Interviewer: What surface does the binder cover on this target, a DUF1672 family protein from Metabacillus lacus?

Designer: Strands bearing aromatic and aliphatic side chains, bordered by polar loops. Structures and binding outcomes here are all computed from modelled interfaces, not measured.

Interviewer: The target sequence is: MVHNAVGAKHGIMVFVESPNEPRFHTFAMMPVDAKEGKIFPEDIWTVEMEVEQALFGGLLAMIMEEEFAALDEYFEEFTNNHPVVGLRKEAINNVKKTGYTTPYYFLQPSLLQEELILINSLYLQNADITKEELRNHFDKLAYEEDKLSFVINLYMKEPDVEPDEEIIQLLVDDIINLEEFPRGKYTFFLHDHDISKLSGMGSKENSLREGQLEHIIKD

The starting minibinder, our first lead, is: MNKLKAFIQKNGDFFLQVGGWLIFYDKEEGHEEFNAKRKELLVAAGLITEEEAEELEDDFEEDDELIDDYEITEDQAILLKSLLLQ

The predicted pose of the binder on its target:
């Protein structure tokens, strides 16, 4: 289902959303030549695996609803109690969405392509499959090999404030010690307030990172 | 299943792709930015050295062209996606 279209200087991005659960959204690109006023509908393209990844994100949101709700509630409270915020609008402008994204984290499935397609096919072959049945199949694949990753990106709330090491450590400690959060791998980034607009200028060296070199696994 | 790709689409615009995430650059005004970001991502992923990045081809034909097509690990994809959010 086509939900809306966003015009760009050199192409039209068409956003689509699934009509029912599992809810997911994706996009397609329609090339245009704005100077000539031409469109190239025969050359519409999608990112490889984008639809499959979007569907998988929707299935996870459906079967792990309570775990994701616990995470979302935690981040709402954490950002109320500390001078940090979630995903900034400027950062959204730099990237396109994946299949499941909140203001605080995105999912990075580490399943092999075949495994992701297999999980998706369980639903596609039987839309009456229960959440419990689908969850049981997912658990067998994902939790034995840590195949679900959560990637947290938070930002300092105020300009001209360096990312605070104590804040990111509190976040890591909470994820490790509190029982209600989903199992999986967690990676954390804490950025300063400003979003870099300059392509090619390199990453900001002051962002704090946890879980990149030494994995943080919640079991 | 995660890819780091760079390519030119039919209208001549440049694209960088990390998994399902896209950045586009105008064929005329974005050429320099595209090349700089492409090299930054390749170096950050550890796929090339900084010295190798300085030797990479910057000039491409404006035809439909695949420039890079690397498979990357989950850790590489996580890093690159989060760098795009900085």
């Amino acid at each position: 289902m086509v939900h809306n279209a966003v015009g760009a200087k050199h192409g039209i991005m068409v956003f689509v959303e699934s009509p029912n659960e599992p809810r997911f959204h994706t996009f397609a690109m329609m090339p245009v030549d704005a100077k000539e006023g031409k469109i190239f509908p025969e050359d519409i393209w999608t990112v490889e695996m984008e639809v499959e990844q979007a569907l998988f994100g929707g299935l996870l949101a459906m079967i792990m609803e309570e775990e994701f709700a616990a995470l979302d509630e935690y981040f709402e409270e954490f950002t109320n109690n500390h001078p940090v915020v979630g995903l900034r609008k400027e950062a959204i402008n730099n990237v396109k969405k994946t299949g499941y994204t909140t203001p605080y984290y995105f999912l990075q499935p580490s399943l092999l392509q075949e495994e992701l397609i297999l999980i998706n096919s369980l639903y596609l072959q039987n839309a009456d499959i229960t959440k419990e049945e689908l969850r049981n199949h997912f658990d067998k694949l994902a939790y034995e090999e840590d195949k679900l990753s959560f990637v947290i990106n938070l930002y300092m709330k105020e300009p001209d404030v360096e990312p605070d090491e104590e804040i990111i450590q509190l976040l890591v400690d909470d994820i490790i010690n509190l029982e209600e959060f989903p199992r999986g791998k967690y990676t954390f980034f804490l950025h300063d307030h400003d979003i870099s607009k300059l392509s090619g200028m390199g990453s900001k060296e002051n962002s704090l990172r946890e879980g990149q070199l030494e994995h943080i696994i919640k079991d | 299943m995660n890819k780091l790709k760079a390519f030119i689409q039919k209208n001549g615009d440049f694209f960088l792709q990390v998994g399902g995430w896209l950045i586009f650059y105008d064929k005329e005004e974005g050429h320099e930015e595209f090349n700089a970001k492409r090299k930054e991502l390749l170096v950050a992923a550890g796929l090339i050295t900084e010295e190798e990045a300085e030797e990479l081809e910057d000039d491409f034909e404006e035809d439909d062209e695949l420039i890079d097509d690397y498979e990357i690990t989950e850790d590489q994809a996580i890093l690159l996606k989060s760098l795009l959010l900085q």

How do they meet?

Designer: The binder's strands lie against target Trp45 and Val95, while its third helix covers Phe106, Gln108 and Phe189.

Interviewer: What happens with isoleucine in place of the binder's Leu22 and tyrosine in place of Phe24?

Designer: Computed binding goes up, making this the current lead. Ile22 keeps target Phe27 and Trp45, trading Val47 for packing and a backbone hydrogen bond with Lys96. Tyr24 leaves target Ala8 for His10 and bonds to Asn94 through its backbone. Isoleucine suits strands and may help the backbones pair, though neither swap is isolated.

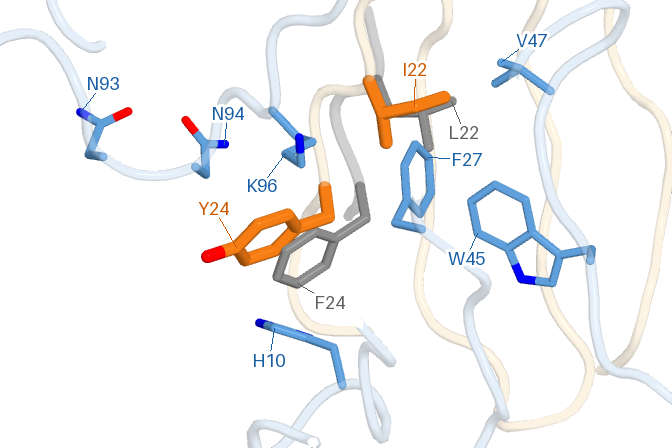
Ile22 and Tyr24 near target His10, Trp45, Asn94 and Lys96, with old side chains gray, new ones orange and target residues blue. Each close-up shows one of several predicted models, with close polar atoms joined by dashes; the text follows the consensus of the predictions, so the two can differ.

Interviewer: And glutamine in place of Glu74, with methionine in place of Gln86?

Designer: Predicted binding is about the same, so the lead stays. In the third helix, Gln74 adds hydrogen bonds to target Gln108 and Pro109's backbone. The terminal Met86 still rests on target His191 and Lys204 but loses bonds to Ser196 and Ser207. Gain and loss may cancel.

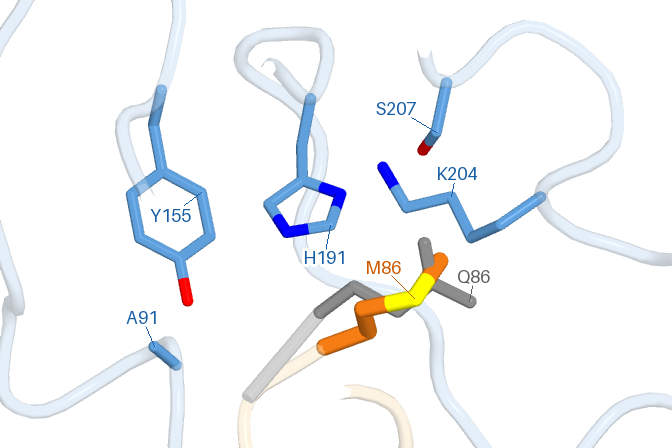
Met86 near target His191, Lys204 and Ser207.

Interviewer: Threonine in place of Phe15 and arginine in place of Glu74?

Designer: The modelled interaction gets much weaker, with no reliable placement. In the lead, Phe15 on the second strand covers target Met29 and Trp45, and Glu74 meets Gln108 and Ser110. Shrinking the ring or reversing the charge could be responsible.

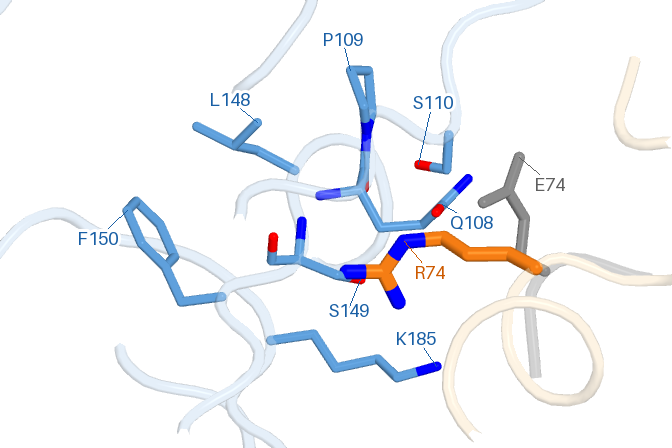
Arg74 overlaid on the lead's pose, near target Gln108, Ser110 and Lys185.

Interviewer: What about methionine in place of Lys5, leucine in place of Phe7 and isoleucine in place of Asp13?

Designer: Computed binding drops sharply. The binder shifts, and its first strand loses Lys5's salt bridge to target Glu48 and Phe7's packing on Trp45. Ile13 touches target His10 and Met29 but cannot reproduce aspartate's hydrogen bond to His10. The new nonpolar contacts apparently don't compensate.

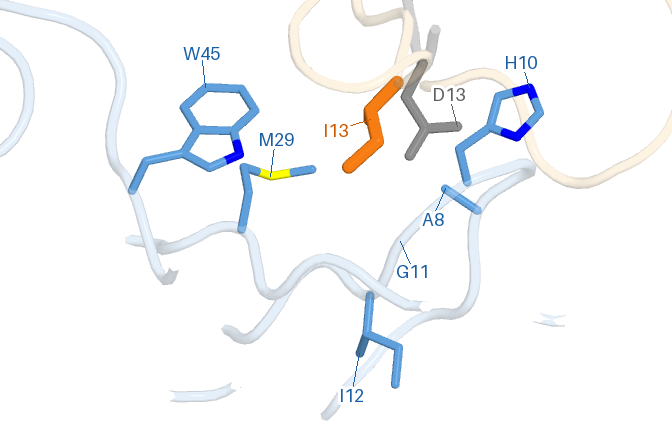
Ile13 near target His10 and Met29, with the old binder overlaid on the new pose.

Interviewer: Asparagine in place of Asp13, plus lysine in place of Glu74?

Designer: These are predicted to impair binding severely, leaving the pose uncertain. Asparagine could still bond to target His10, as Asp13 does, and lysine to Gln108. But both swaps remove negative charge, which may matter.

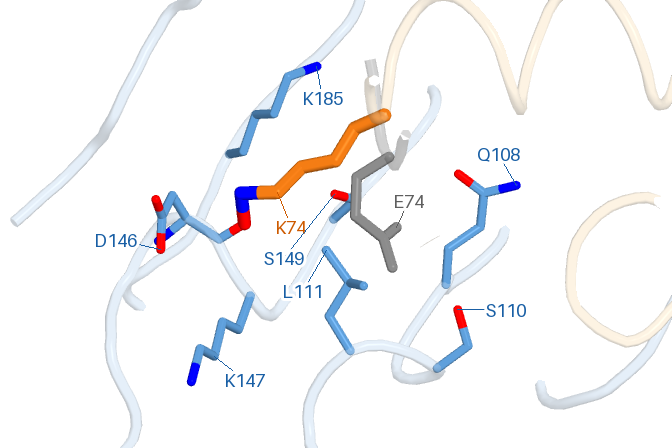
Lys74 near target Gln108, Ser110 and Lys185.

Interviewer: Histidine in place of Asp75, serine in place of Ile78 and methionine in place of Gln86?

Designer: Expect a far weaker binder, with no settled position. Asp75 normally pairs with target Lys185 and His215, while Ile78 lies on Gln108, Val151, Thr187 and Phe189. Since Met86 appears in a neutral variant, losing the salt bridge or the nonpolar bulk seems likelier to blame.

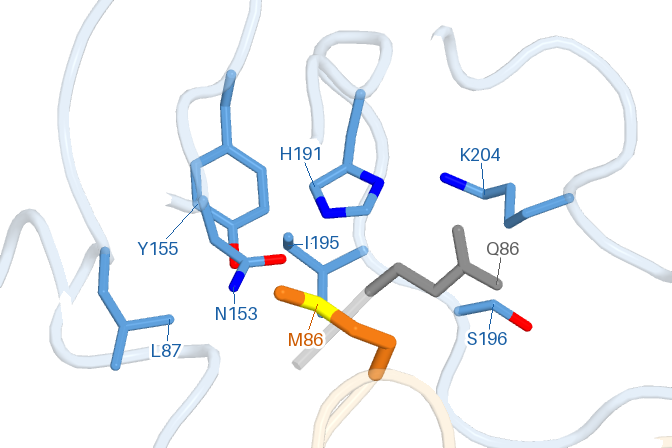
Met86 overlaid on the lead's pose, near target Tyr155, His191 and Lys204.

Interviewer: Phenylalanine in place of Gln17 and glutamate in place of Asp75?

Designer: Computed binding falls steeply, and no dependable pose emerges. Gln17 lies against target Val47 and bonds to Glu48, a bond phenylalanine cannot make. Glutamate retains the charge facing target Lys185 but may be too long.

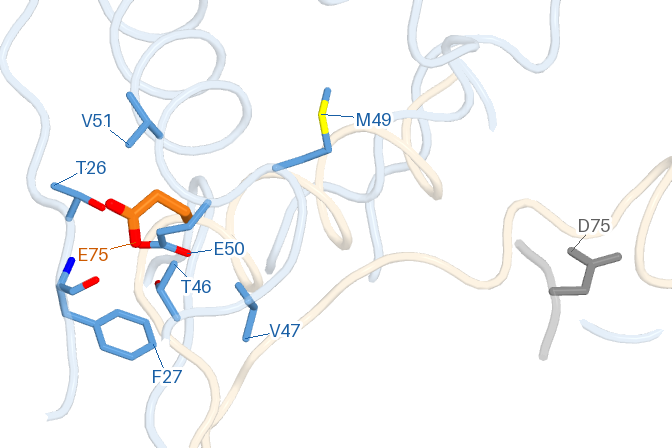
The variant carrying Glu75 overlaid on the lead's pose, with target Phe27, Val47 and Met49 drawn.

Interviewer: Glutamate in place of Asp13 and proline in place of Ile22?

Designer: The modelled interaction gets weaker. Glu13 leaves target His10 for the backbone of Lys9. Pro22 keeps target Phe27 and Lys96 but loses Trp45 and the backbone bond, plausibly because proline has no amide hydrogen. Binder Phe7 also slips off Trp45.

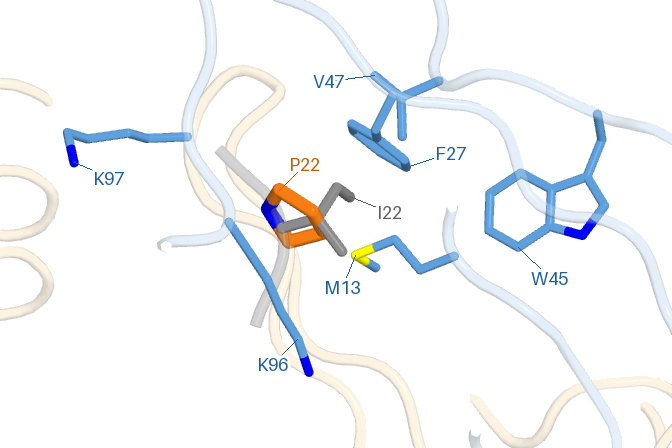
Pro22 near target Phe27, Trp45 and Lys96.

Interviewer: Methionine in place of Phe15, tyrosine in place of Asp75 and tyrosine in place of Gln86?

Designer: Together they are predicted to diminish binding greatly. Met15 keeps target Trp45 but loses Met29. Tyr75 touches target His215 without the hydrogen bond or the Lys185 salt bridge. Tyr86 trades its Ser196 and Ser207 bonds for bonds to target Asp192 and Asp194, and packs more widely. Broader contact, it seems, cannot offset the losses.

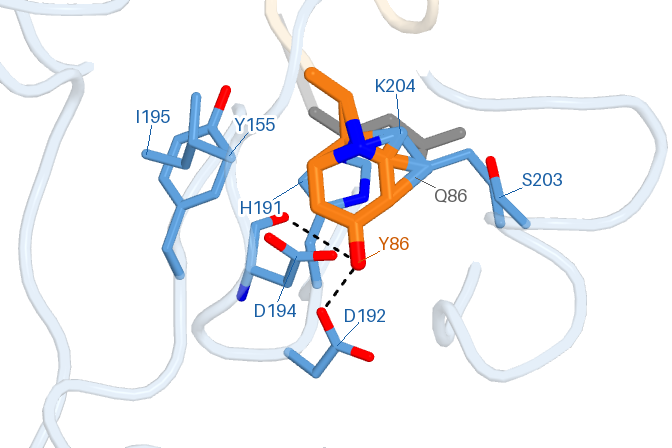
Tyr86 near target Tyr155, His191, Asp192 and Asp194.

Interviewer: Leucine in place of Met1 and threonine in place of Ser82?

Designer: The variant is expected to be a much weaker binder, its placement unresolved. Met1 only grazes target Gln113, whereas Ser82 bonds to Asn153 and sits against Phe189. Threonine's extra methyl might crowd that spot or strain the helix.

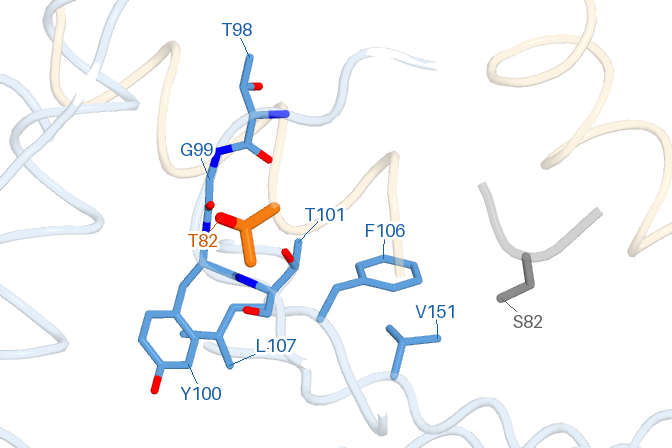
Thr82 overlaid on the lead's pose, with target Phe106 and Val151 drawn.

Interviewer: Glutamate in place of Lys10, tyrosine in place of Asp13 and leucine in place of Glu28?

Designer: Computed binding goes down. The binder shifts, and loop residue 10 leaves target Pro31, Phe40 and Asp43 for Lys9, perhaps repelled by Asp43. Tyr13 and Leu28 find no stable partners, forfeiting the bond to target His10 and a salt bridge to Lys35.

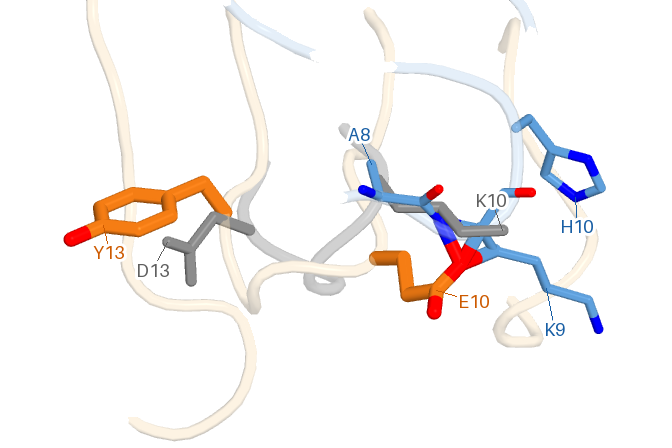
Glu10 and Tyr13 with target Ala8, Lys9 and His10, the old binder overlaid on the new pose.

Interviewer: Arginine in place of Lys10, leucine in place of Glu33 and leucine in place of Glu74?

Designer: Predicted binding is far weaker, and the binder's location is unclear. Arginine keeps the charge near target Asp43 but is bulkier. The leucines remove polar groups beside target Leu198 and Gln108, respectively. These contacts don't single out a cause.

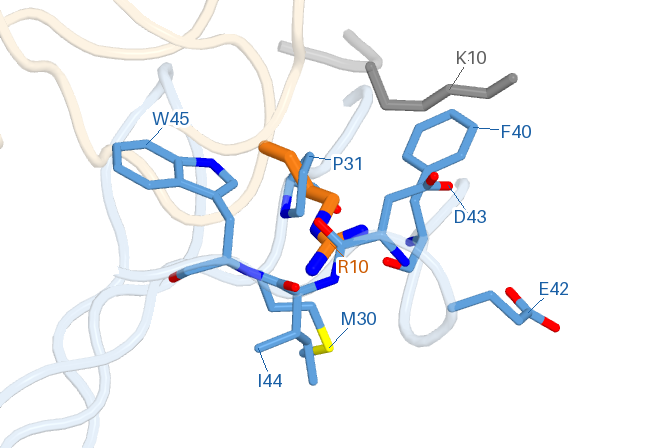
Arg10 overlaid on the lead's pose, near target Pro31, Phe40 and Asp43.

Interviewer: Alanine in place of Ile22, methionine in place of Glu50 and proline in place of Glu74?

Designer: The modelled interaction weakens drastically, without a trustworthy pose. Alanine offers target Phe27 and Trp45 little surface, and proline may distort the third helix. Methionine looks compatible with Glu50's partner, target Met201, but its effect is inseparable.

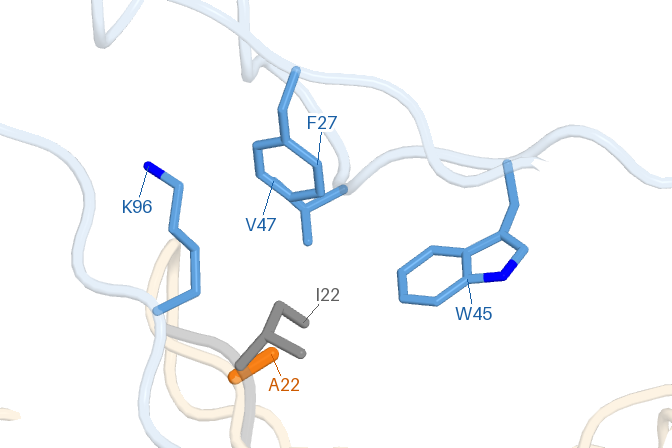
Ala22 overlaid on the lead's pose, near target Phe27, Trp45 and Lys96.

Interviewer: Lysine in place of Ile23, asparagine in place of Glu40 and glutamate in place of Ala77?

Designer: These are predicted to improve binding, and the variant becomes the current lead. Ala77 hardly reaches target Gln108, but the longer, polar Glu77 packs and hydrogen-bonds there. Lys23 keeps target Val95 while losing Asn94, and Asn40, like the glutamate before it, only skims the loop around Met201. Elsewhere, binder Glu54 gains target Met201 and Leu84 gains Val95, while Lys5's salt bridge goes. Glu77 is a plausible contributor, but no variant isolates it.

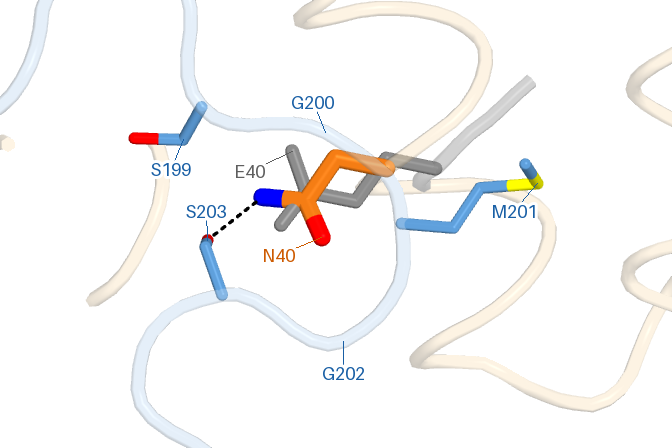
Asn40 beside the target loop from Ser199 to Ser203.

Interviewer: Glycine in place of Asp13 and isoleucine in place of Phe15?

Designer: Computed binding plunges, and the pose becomes doubtful. Glycine has no side chain for target His10 and may loosen the strand, while isoleucine lacks Phe15's flat face for Trp45.

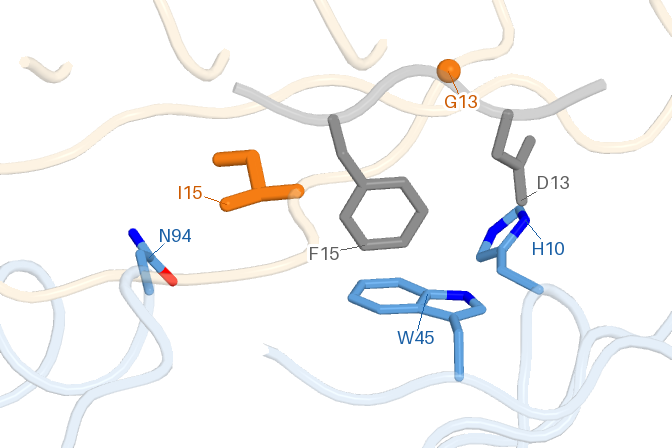
Gly13 and Ile15 overlaid on the lead's pose, near target His10 and Trp45.

Interviewer: Aspartate in place of Glu50, arginine in place of Glu74 and lysine in place of Gln86?

Designer: They are predicted to diminish binding heavily, with no convincing arrangement. Aspartate retains a negative charge near target Glu205, and arginine reverses the charge beside Gln108. Gln86 bonds to target His191 and touches Lys204, which might repel a lysine.

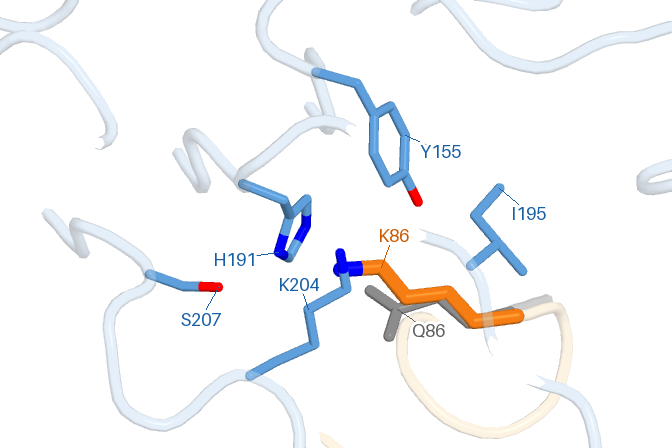
Lys86 overlaid on the lead's pose, near target Tyr155, His191 and Lys204.

Interviewer: Leucine in place of Glu28 and leucine in place of Glu50?

Designer: The modelled interaction gets far weaker, and placement is unreliable. The contacts don't explain it: Glu28 has no lasting partner in this lead, and Leu50 should suit target Met201 while removing repulsion from Glu205.

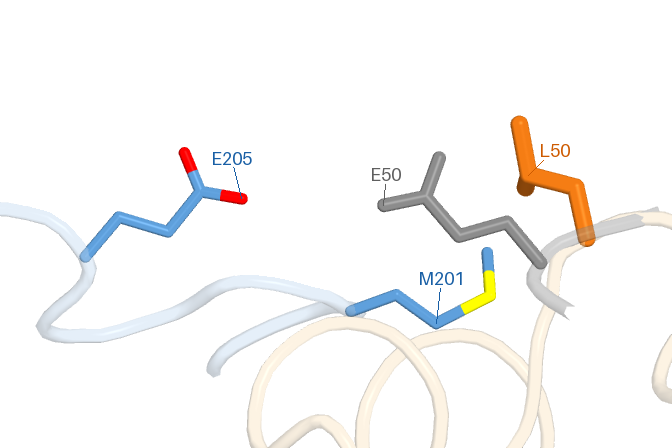
Leu50 overlaid on the lead's pose, near target Met201 and Glu205.

Interviewer: Aspartate in place of Glu74, serine in place of Asp75 and lysine in place of Leu85?

Designer: This is expected to be a far weaker binder, with no well-defined pose. Aspartate may fall short of target Gln108, and serine cannot form the Lys185 salt bridge. Lysine would put a charge where Leu85 nestles among target Leu87, Val95 and Phe106.

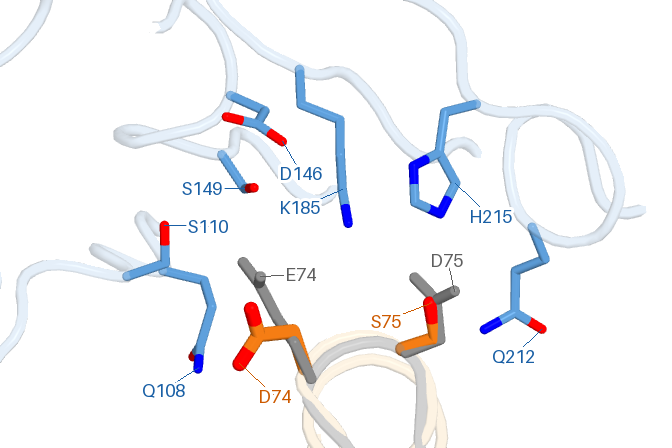
Asp74 and Ser75 overlaid on the lead's pose, near target Gln108, Lys185 and His215.

Interviewer: Which design comes out best overall?

Designer: The one carrying Ile22, Lys23, Tyr24, Asn40 and Glu77. Its computed binding is far stronger than at the start, and its interface is predicted with confidence.

Its sequence is: MNKLKAFIQKNGDFFLQVGGWIKYYDKEEGHEEFNAKRKNLLVAAGLITEEEAEELEDDFEEDDELIDDYEITEDQEILLKSLLLQ

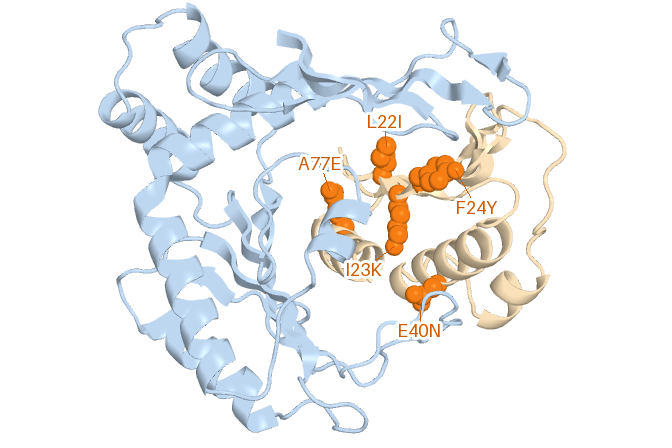
The final complex, with the target pale blue, the binder pale orange and changed side chains as orange spheres.

Interviewer: So what does this target want from a binder?

Designer: The predictions favor nonpolar cover with well-placed polar groups around it. On the binder's strands, that means aromatic Phe7 and Phe15 against target Trp45, Ile22 on Phe27 with a backbone bond to Lys96, and Trp21 on Val95 and Phe106. Binder Asp13 and Tyr24 meet target His10, and Lys10 lies by Asp43.

On the third helix, they favor nonpolar Ile78 and Leu85 against target Phe189 and Phe106, respectively, a small Ser82 bonding to Asn153, and Asp75 paired with Lys185. Target Gln108 suits long polar side chains: glutamate or glutamine at binder position 74, Glu77 and Lys81.

They argue against proline in these strands and helices, positive charge at 74, shrinking the nonpolar contacts, and replacing binder Asp13, Phe15 or Asp75. Every variant combines swaps, so each of these preferences remains an inference.